The starting design is a nanobody modelled against holo-[acyl-carrier-protein] synthase from Actinomycetes. Its CDRs lie across the target's strands and an adjoining loop, while its framework rests against a helical patch. All structures and binding outcomes here are computed from models of the complex, not measured.

Target: MDGRVGIDLVPFGRVRQLTAGGDGAALRRMLSEAEIALCRPESGWDIAGVAGRLAAKEAVFKTLRVPGQVLPWLGIEILKDGGGWPVVRLTGRAAQLARDAGIEQVDVSITHDEPFAVAVAFGVGTPVRHAARPPRA

Starting binder: QVQLQESGGGLVQAGGSLRLSCAASGYLSNLVMMAWYRQAPGKEREFVAAINTSGNPIYADSVKGRFTISRDNAKNTVYLQMNSLKPEDTAVYYCAALLKRGYPGEYYWGQGTQVTVSS

Here is the predicted structure of the unmutated complex.
Amino acid sequence: MDGRVGIDLVPFGRVRQLTAGGDGAALRRMLSEAEIALCRPESGWDIAGVAGRLAAKEAVFKTLRVPGQVLPWLGIEILKDGGGWPVVRLTGRAAQLARDAGIEQVDVSITHDEPFAVAVAFGVGTPVRHAARPPRA
Amino acid sequence: QVQLQESGGGLVQAGGSLRLSCAASGYLSNLVMMAWYRQAPGKEREFVAAINTSGNPIYADSVKGRFTISRDNAKNTVYLQMNSLKPEDTAVYYCAALLKRGYPGEYYWGQGTQVTVSS
Repeated sequence: MDGRVGIDLVPFGRVRQLTAGGDGAALRRMLSEAEIALCRPESGWDIAGVAGRLAAKEAVFKTLRVPGQVLPWLGIEILKDGGGWPVVRLTGRAAQLARDAGIEQVDVSITHDEPFAVAVAFGVGTPVRHAARPPRA
Repeated sequence: QVQLQESGGGLVQAGGSLRLSCAASGYLSNLVMMAWYRQAPGKEREFVAAINTSGNPIYADSVKGRFTISRDNAKNTVYLQMNSLKPEDTAVYYCAALLKRGYPGEYYWGQGTQVTVSS
């Protein structure tokens, strides 16, 4: 079974600029309500948490290998399980792109240390014998 | 297969309270979180609250301080206590379950329960 890897890095400074617009309007176009709730447990922005999620979304999108497509920010959610590990949920166009790519599961790992966050994504799918076979001459 | 059964919806006056329940059954070994979403007429389904298997809750800004999500691990049941209800909270409330090893983009959804808040 073939796997695909994506990696991305997001500086905290970029995130701070995005939060400077008052209520975070730019981030609300990039983060779902569930993700915002995870990044604002009280009243400030968790800069590292936001940076990690943005990097993870970029990393996941790279595993889809769809050049020229616009990243569907809201369709790639980075949530948490009970152990605190990131969990990827794909919806809408992102889910469609993953199905077209033969990817059935995506996992991510995120780390951060000032001044940036890094995310690695790994996409795996069920073997697709039809997609792997060349067409007849 | 995961099955979700919501209950507790109804009609209430503004300022009132309701408690929604969602009982989960079926194959739950990979459960990540349980959530409540809501959908008002003509609007997209929106996030309300979620709770993971360790009992850690998260809330949408529009409901913080008014709604409380909790879970009973023994019964695989999640509750949404809704206080200080406003007409803007009127919607069909859906319970949702996210499994880690499920298919990308797949939540399991309940059928929904209507909450109507009159002014």

Numbering runs sequentially along each chain, without an antibody scheme. In the binder's framework, Phe47 meets target Glu33 and Ala34, Ile58 meets target Ala37 and Leu38, and Asp61 forms salt bridges with target Arg28 and Arg40. Each mutant is built on the current lead, initially this design, and compared with it.

Say we engineer Leu98→Asp into the binder's CDR3, where the leucine rests against target Arg89. Gain, loss, or no real change in predicted binding?

Prediction: A large loss. The mutant finds no reliable placement. Although aspartate could pair with arginine, this spot probably needs a nonpolar side chain.

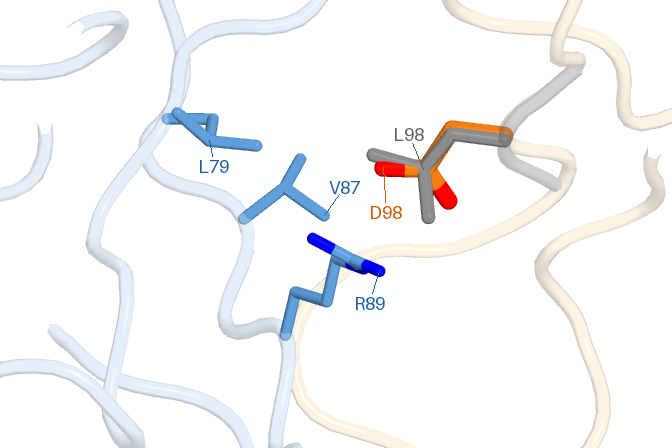
Leu98→Asp is overlaid on the lead's pose near target Leu79, Val87 and Arg89, with the old side chain gray, the new one orange and target residues blue. In every panel, a dashed line is a polar contact in that particular model; the text follows the consensus of the predictions, so the two can differ.

Binder Gly102 grazes target Glu104 and Gln105. Claim: the Gly102→Asp mutant and the current lead are expected to bind about equally. True or false?

Prediction: False; the mutant is far worse. No dependable complex emerges. Perhaps CDR3 needs glycine's flexibility here, or the new charge repels target Glu104.

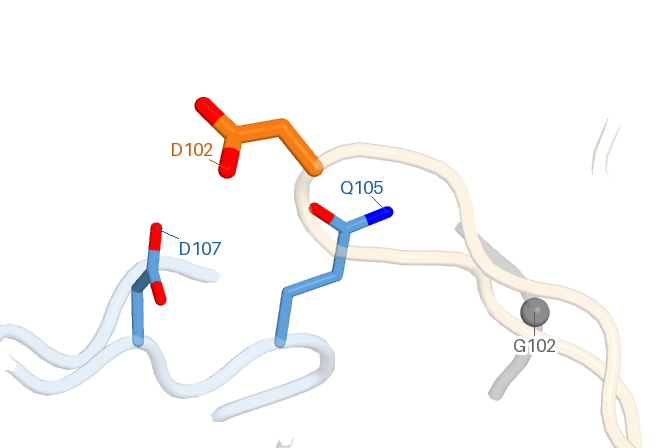
Gly102→Asp is overlaid on the lead's pose beside target Gln105 and Asp107.

Binder Thr53 brushes target Gly82, and binder Gly105 skims target Arg89, Leu90 and Thr91. Would Thr53→His with Gly105→Leu make modelled binding weaker or stronger?

Prediction: Weaker, most likely. The binder's position becomes uncertain. Either larger side chain might crowd the interface, but their effects cannot be separated.

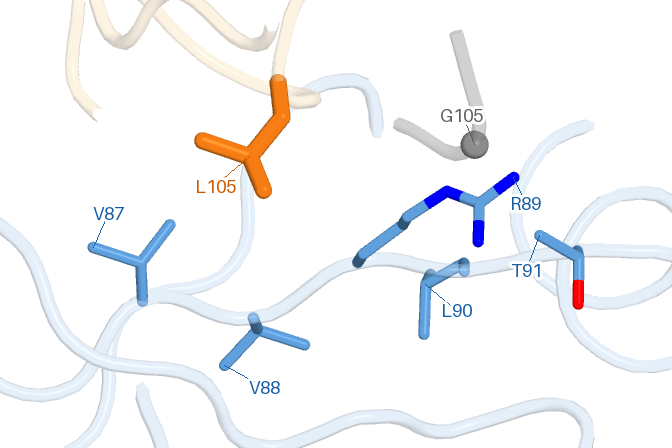
Gly105→Leu is overlaid on the lead's pose along target Val87 to Thr91.

Binder Ser54 sits against target Gly82 and hydrogen-bonds to its backbone, while binder Tyr59 just reaches target Ala37. Say we introduce Ser54→Tyr and Tyr59→Phe. Gain, loss, or no real change?

Prediction: A large loss. No convincing arrangement is found. A bulky ring plausibly disrupts serine's close fit to the target loop, though the second replacement may contribute.

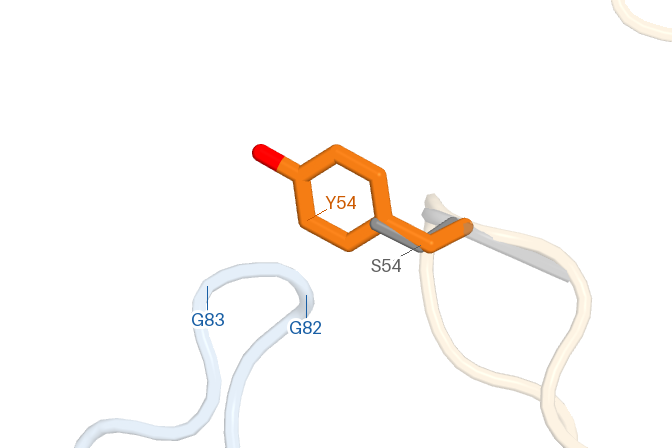
Ser54→Tyr is overlaid on the lead's pose by target Gly82 and Gly83.

Binder Asn52 lies against target Asp81 and Gly82, and binder Arg101 hardly meets target Gln105. Claim: Asn52→Asp with Arg101→Gln leaves predicted binding about the same. True or false?

Prediction: False; the mutant is better and becomes the current lead. Asp52 keeps the Gly82 contact and forms a salt bridge with target Lys80. Gln101 has no steady partner, and binder Leu98 loses its contact with target Arg89. The new charge pair may explain the gain, but neither replacement is tested alone.

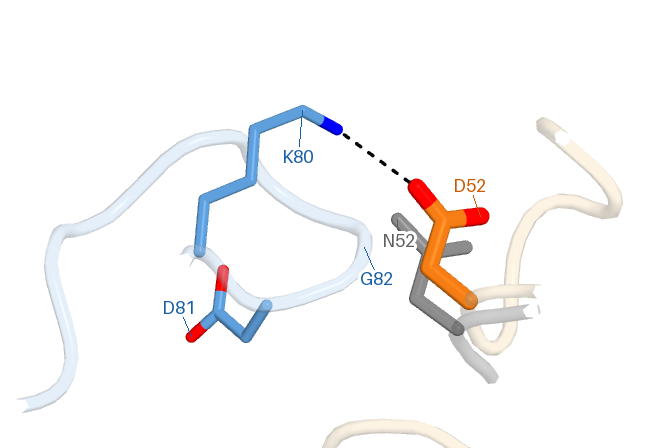
Asn52→Asp is shown with target Lys80, Asp81 and Gly82.

Binder Tyr103 leans on target Arg99 and hydrogen-bonds to its backbone, while binder Tyr107 lies against target Arg89. Would Tyr103→Ala with Tyr107→Phe be expected to bind more weakly or more strongly than the current lead?

Prediction: Much more weakly. The model cannot place this mutant securely. Losing the ring at 103, the hydroxyl at 107, or both may leave CDR3 poorly supported.

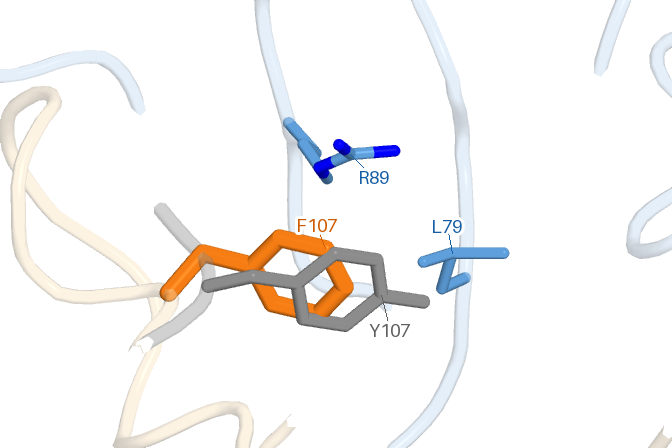
Tyr107→Phe is overlaid on the lead's pose near target Leu79 and Arg89.

Binder Val32, in CDR1, contacts target Asp81 and Val87, and binder Pro104 contacts target Leu90. Say we make Val32→Asp and Pro104→Leu. Gain, loss, or no real change?

Prediction: A large loss. No trustworthy complex results. Placing a carboxylate beside target Asp81 is a plausible cause, although removing proline could also alter CDR3.

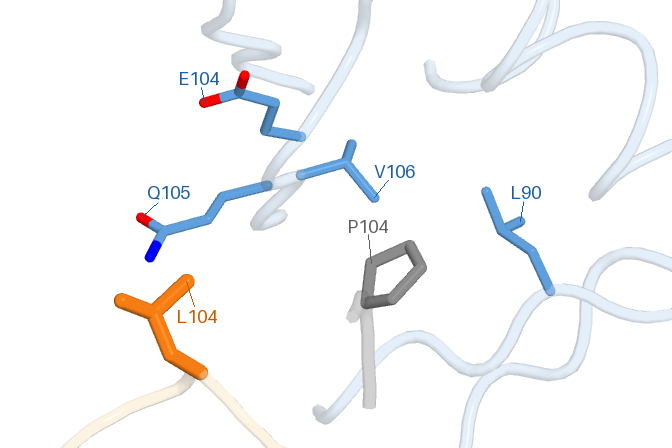
Pro104→Leu is overlaid on the lead's pose among target Leu90, Glu104, Gln105 and Val106.

Binder Leu98 now only brushes target Leu79 and Val87, while binder Tyr103 still holds target Arg99. Claim: Leu98→Ser with Tyr103→Ala matches the current lead in computed binding. True or false?

Prediction: False; the mutant is far worse. Its placement is unresolved. Both replacements remove bulk that probably supports CDR3, and either could be responsible.

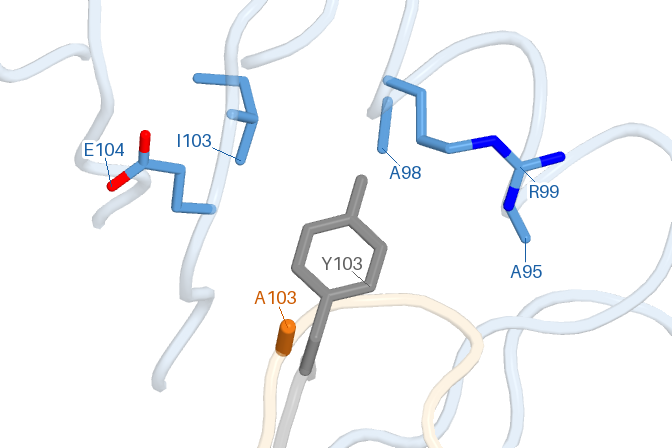
Tyr103→Ala is shown with target Ala95, Ala98 and Arg99.

Would Leu98→His alone, at that same light contact with target Leu79 and Val87, weaken or strengthen predicted binding?

Prediction: Weaken it greatly. No well-defined complex appears. Histidine retains bulk but adds polarity, suggesting that nonpolar character matters more here than leucine's sparse contacts imply.

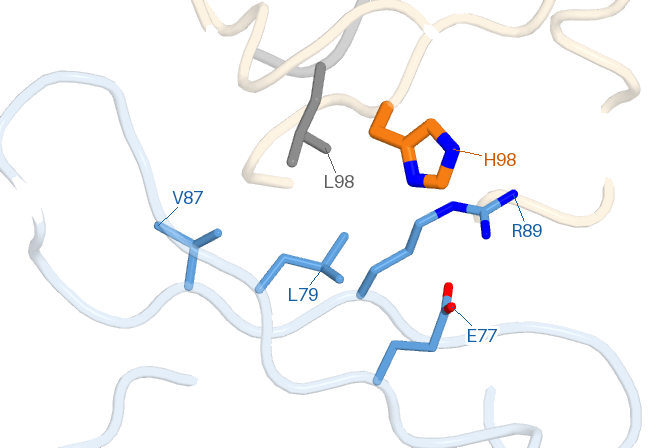
Leu98→His is shown with target Glu77, Leu79, Val87 and Arg89.

Say we engineer Lys100→Arg into CDR3, where the lysine makes only glancing contact with target Asp81. Gain, loss, or no real change?

Prediction: A large gain, and this becomes the current lead. Arg100 forms salt bridges with target Asp81 and Asp107. Binder Phe47 adds a backbone hydrogen bond to target Glu33, and binder Leu98 regains target Arg89. Arginine's longer reach and broad charged tip probably suit these acidic neighbors better.

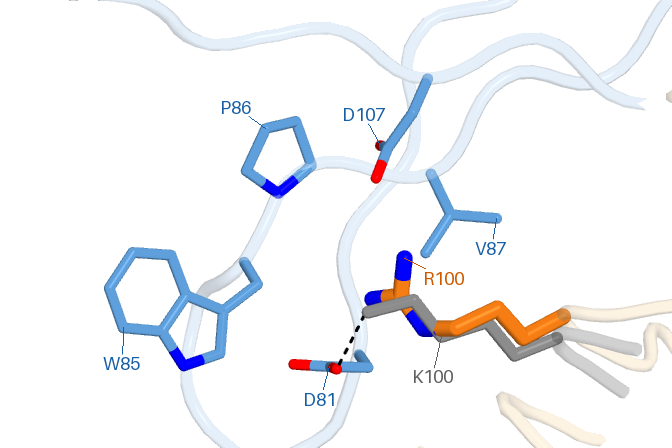
Lys100→Arg is shown with target Asp81, Trp85, Val87 and Asp107.

In this lead, binder Asp52 rests against target Asp81 and Gly82. Claim: the Asp52→His mutant is expected to bind about as well. True or false?

Prediction: False; it is far worse. The model offers no reliable fit. Since asparagine and aspartate are both accommodated, the ring may be too large beside this target loop.

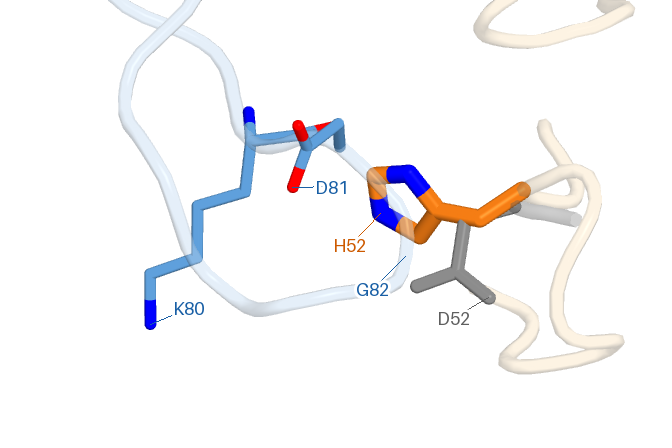
Asp52→His is shown with target Lys80, Asp81 and Gly82.

Binder Pro104 sits against target Leu90 and Glu104. Would Pro104→Thr make modelled binding weaker or stronger?

Prediction: Stronger, most likely, and the mutant becomes the current lead. Thr104 hydrogen-bonds through its backbone to target Gln105 and also bonds to the backbone of target Val106. Binder Gln101 and Tyr103 gain backbone hydrogen bonds to Gln105, and Tyr103 settles against that residue. In exchange, binder Leu98, Arg100 and Tyr103 release target Arg89, Asp107 and Arg99, respectively. Threonine offers a backbone NH and a hydroxyl that proline lacks, which likely helps CDR3 align with the strand.

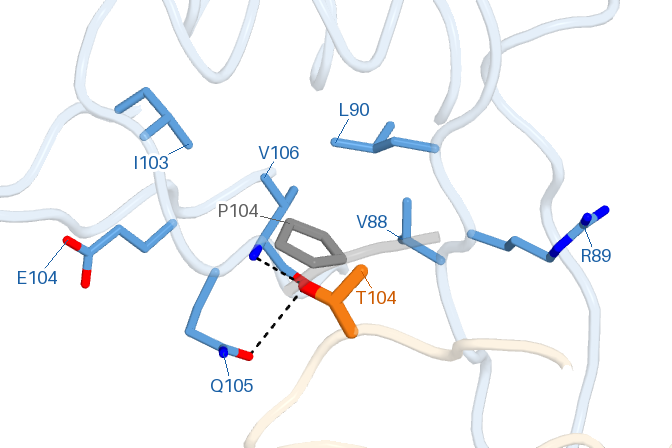
Pro104→Thr is shown with target Leu90, Glu104, Gln105 and Val106.

Binder Thr104 bonds to target Gln105 and Val106, and binder Tyr107 leans on target Arg89. Say we introduce Thr104→Leu and Tyr107→Glu. Gain, loss, or no real change?

Prediction: Loss. Leu104 keeps the backbone bond to Gln105 and nestles among target Val88, Leu90 and Val106, but the hydrogen bond to Val106 disappears. Glu107 forms a salt bridge with Arg89, and binder Arg100 reaches target Val87. These additions apparently fail to repay the lost hydrogen bond, the lost aromatic ring, or both.

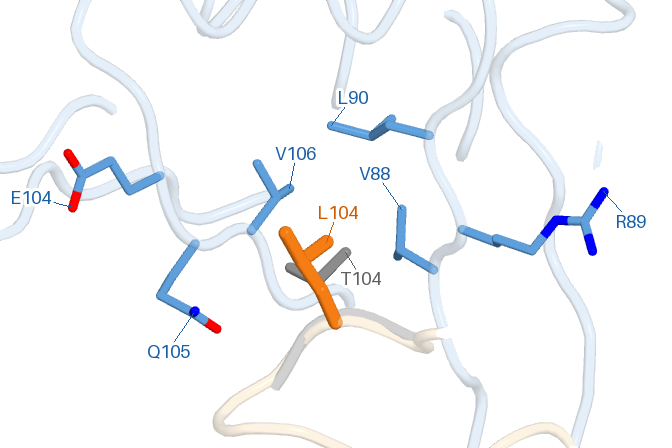
Thr104→Leu is shown with target Val88, Leu90, Gln105 and Val106.

Binder Met33 grazes target Lys80. Binder Tyr103 lies over target Gln105 and Asp107, with a backbone bond to the former. Claim: Met33→Tyr with Tyr103→Arg leaves predicted binding about equal. True or false?

Prediction: True, so the current lead stays. Tyr33 meets target Leu79, Arg103 keeps tyrosine's contacts and adds a salt bridge to Asp107, and binder Arg100 touches target Val87. The contacts do not explain why no gain follows.

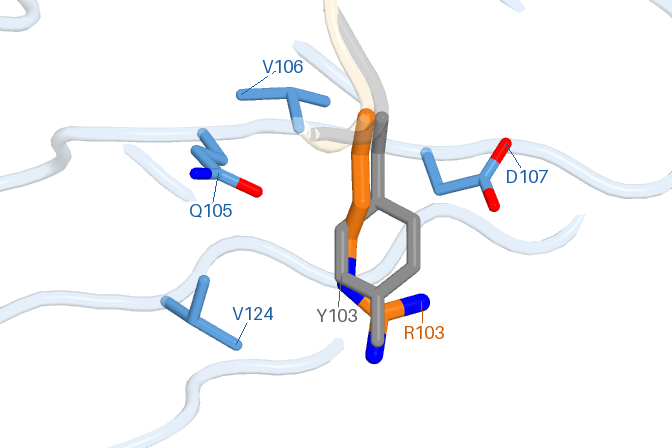
Tyr103→Arg is shown with target Gln105, Asp107 and Val124.

Binder Arg100 forms a salt bridge with target Asp81. Would the Arg100→Trp mutant be expected to bind more weakly or more strongly than the current lead?

Prediction: Far more weakly. It has no convincing position on the target. Tryptophan removes the charge pair, and its rigid ring may fit poorly.

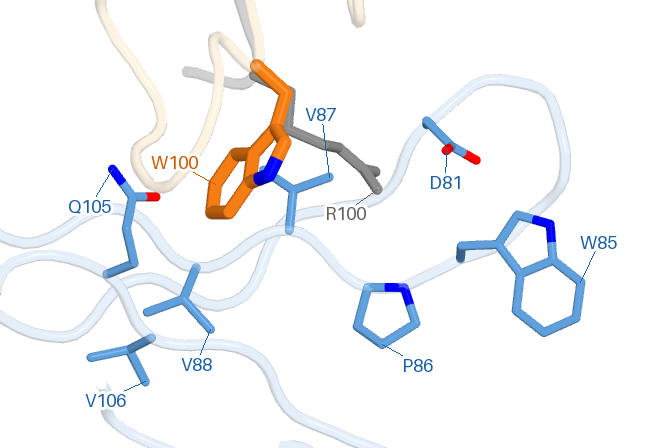
Arg100→Trp is overlaid on the lead's pose near target Asp81, Trp85 and Val87.

Say we make Leu98→Phe, where the binder's leucine now rests on target Leu79. Gain, loss, or no real change?

Prediction: No real change, and the current lead keeps leucine. Phe98 spreads across target Leu79, Val87 and Arg89. Set beside the aspartate and histidine results, this suggests that the position needs hydrophobicity and gains little from extra size.

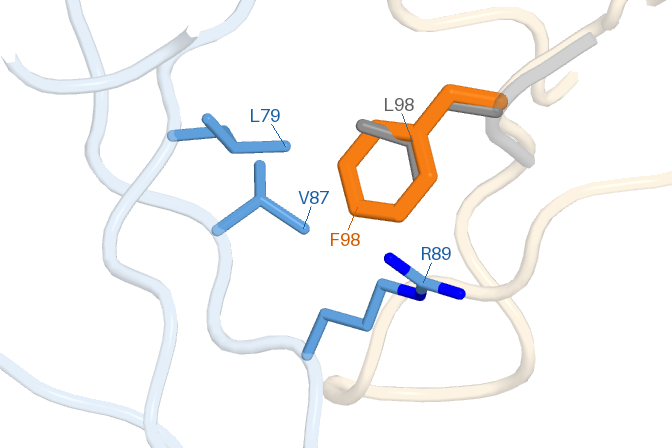
Leu98→Phe is shown with target Leu79, Val87 and Arg89.

Binder Val32 contacts target Asp81 and Val87, and binder Ile58 contacts target Ala37 and Leu38. Claim: Val32→Gln with Ile58→Leu roughly equals the current lead in computed binding. True or false?

Prediction: False; the mutant is far worse. Leu58 keeps the helix contacts, but Gln32 loses Val87. Binder Asp52 and Ser54 no longer press against target Gly82, and binder Gln101 loses its backbone bond to target Gln105. This points toward the longer, polar side chain at 32, without isolating it.

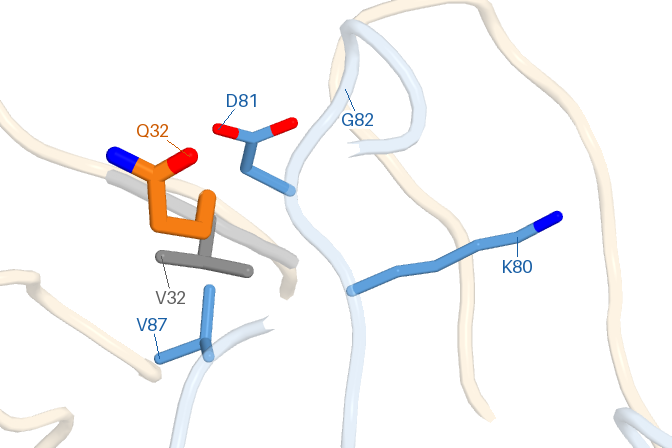
Val32→Gln is shown with target Lys80, Asp81, Gly82 and Val87.

The best design of the series carries Asn52→Asp, Lys100→Arg, Arg101→Gln and Pro104→Thr. It is predicted to bind far better than the start, and its interface is modelled with confidence.

Final binder: QVQLQESGGGLVQAGGSLRLSCAASGYLSNLVMMAWYRQAPGKEREFVAAIDTSGNPIYADSVKGRFTISRDNAKNTVYLQMNSLKPEDTAVYYCAALLRQGYTGEYYWGQGTQVTVSS

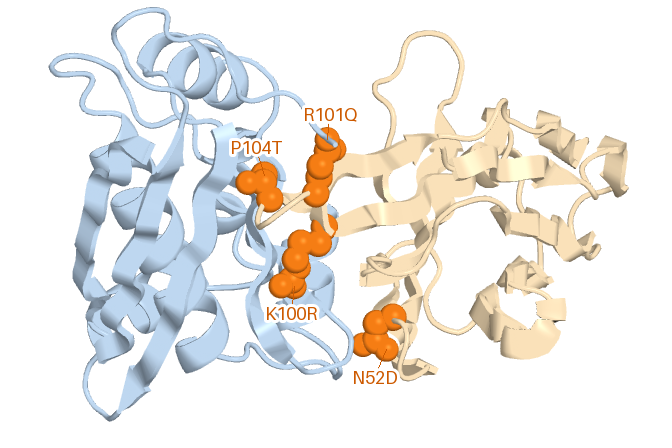
The final complex shows the target in pale blue, the binder in pale orange and the side chains that differ from the start as orange spheres.

For this target, the predictions favor a CDR3 that hydrogen-bonds along the strands. Binder residues 101, 103 and 104 use their backbones to engage target Gln105, and binder Gly105 pairs with the backbone of target Val88. The clearest side-chain preferences in the binder are arginine at 100 facing target Asp81, threonine at 104 reaching target Val106, and leucine or phenylalanine at 98 over target Leu79.

With less certainty, since the evidence comes mostly from paired replacements, they favor keeping binder Val32, compact polar residues at 52 and 54 beside target Gly82, a large side chain at 103, and Tyr107 against target Arg89. The binder's framework residues Phe47, Ile58 and Asp61 hold the helical patch in both the starting and final models.

The predictions argue against polar residues at binder position 98, histidine at 52, tryptophan at 100 and aspartate at 102. They also caution against trusting added contacts alone, since a mutant with a new salt bridge can rank level with its parent or below it.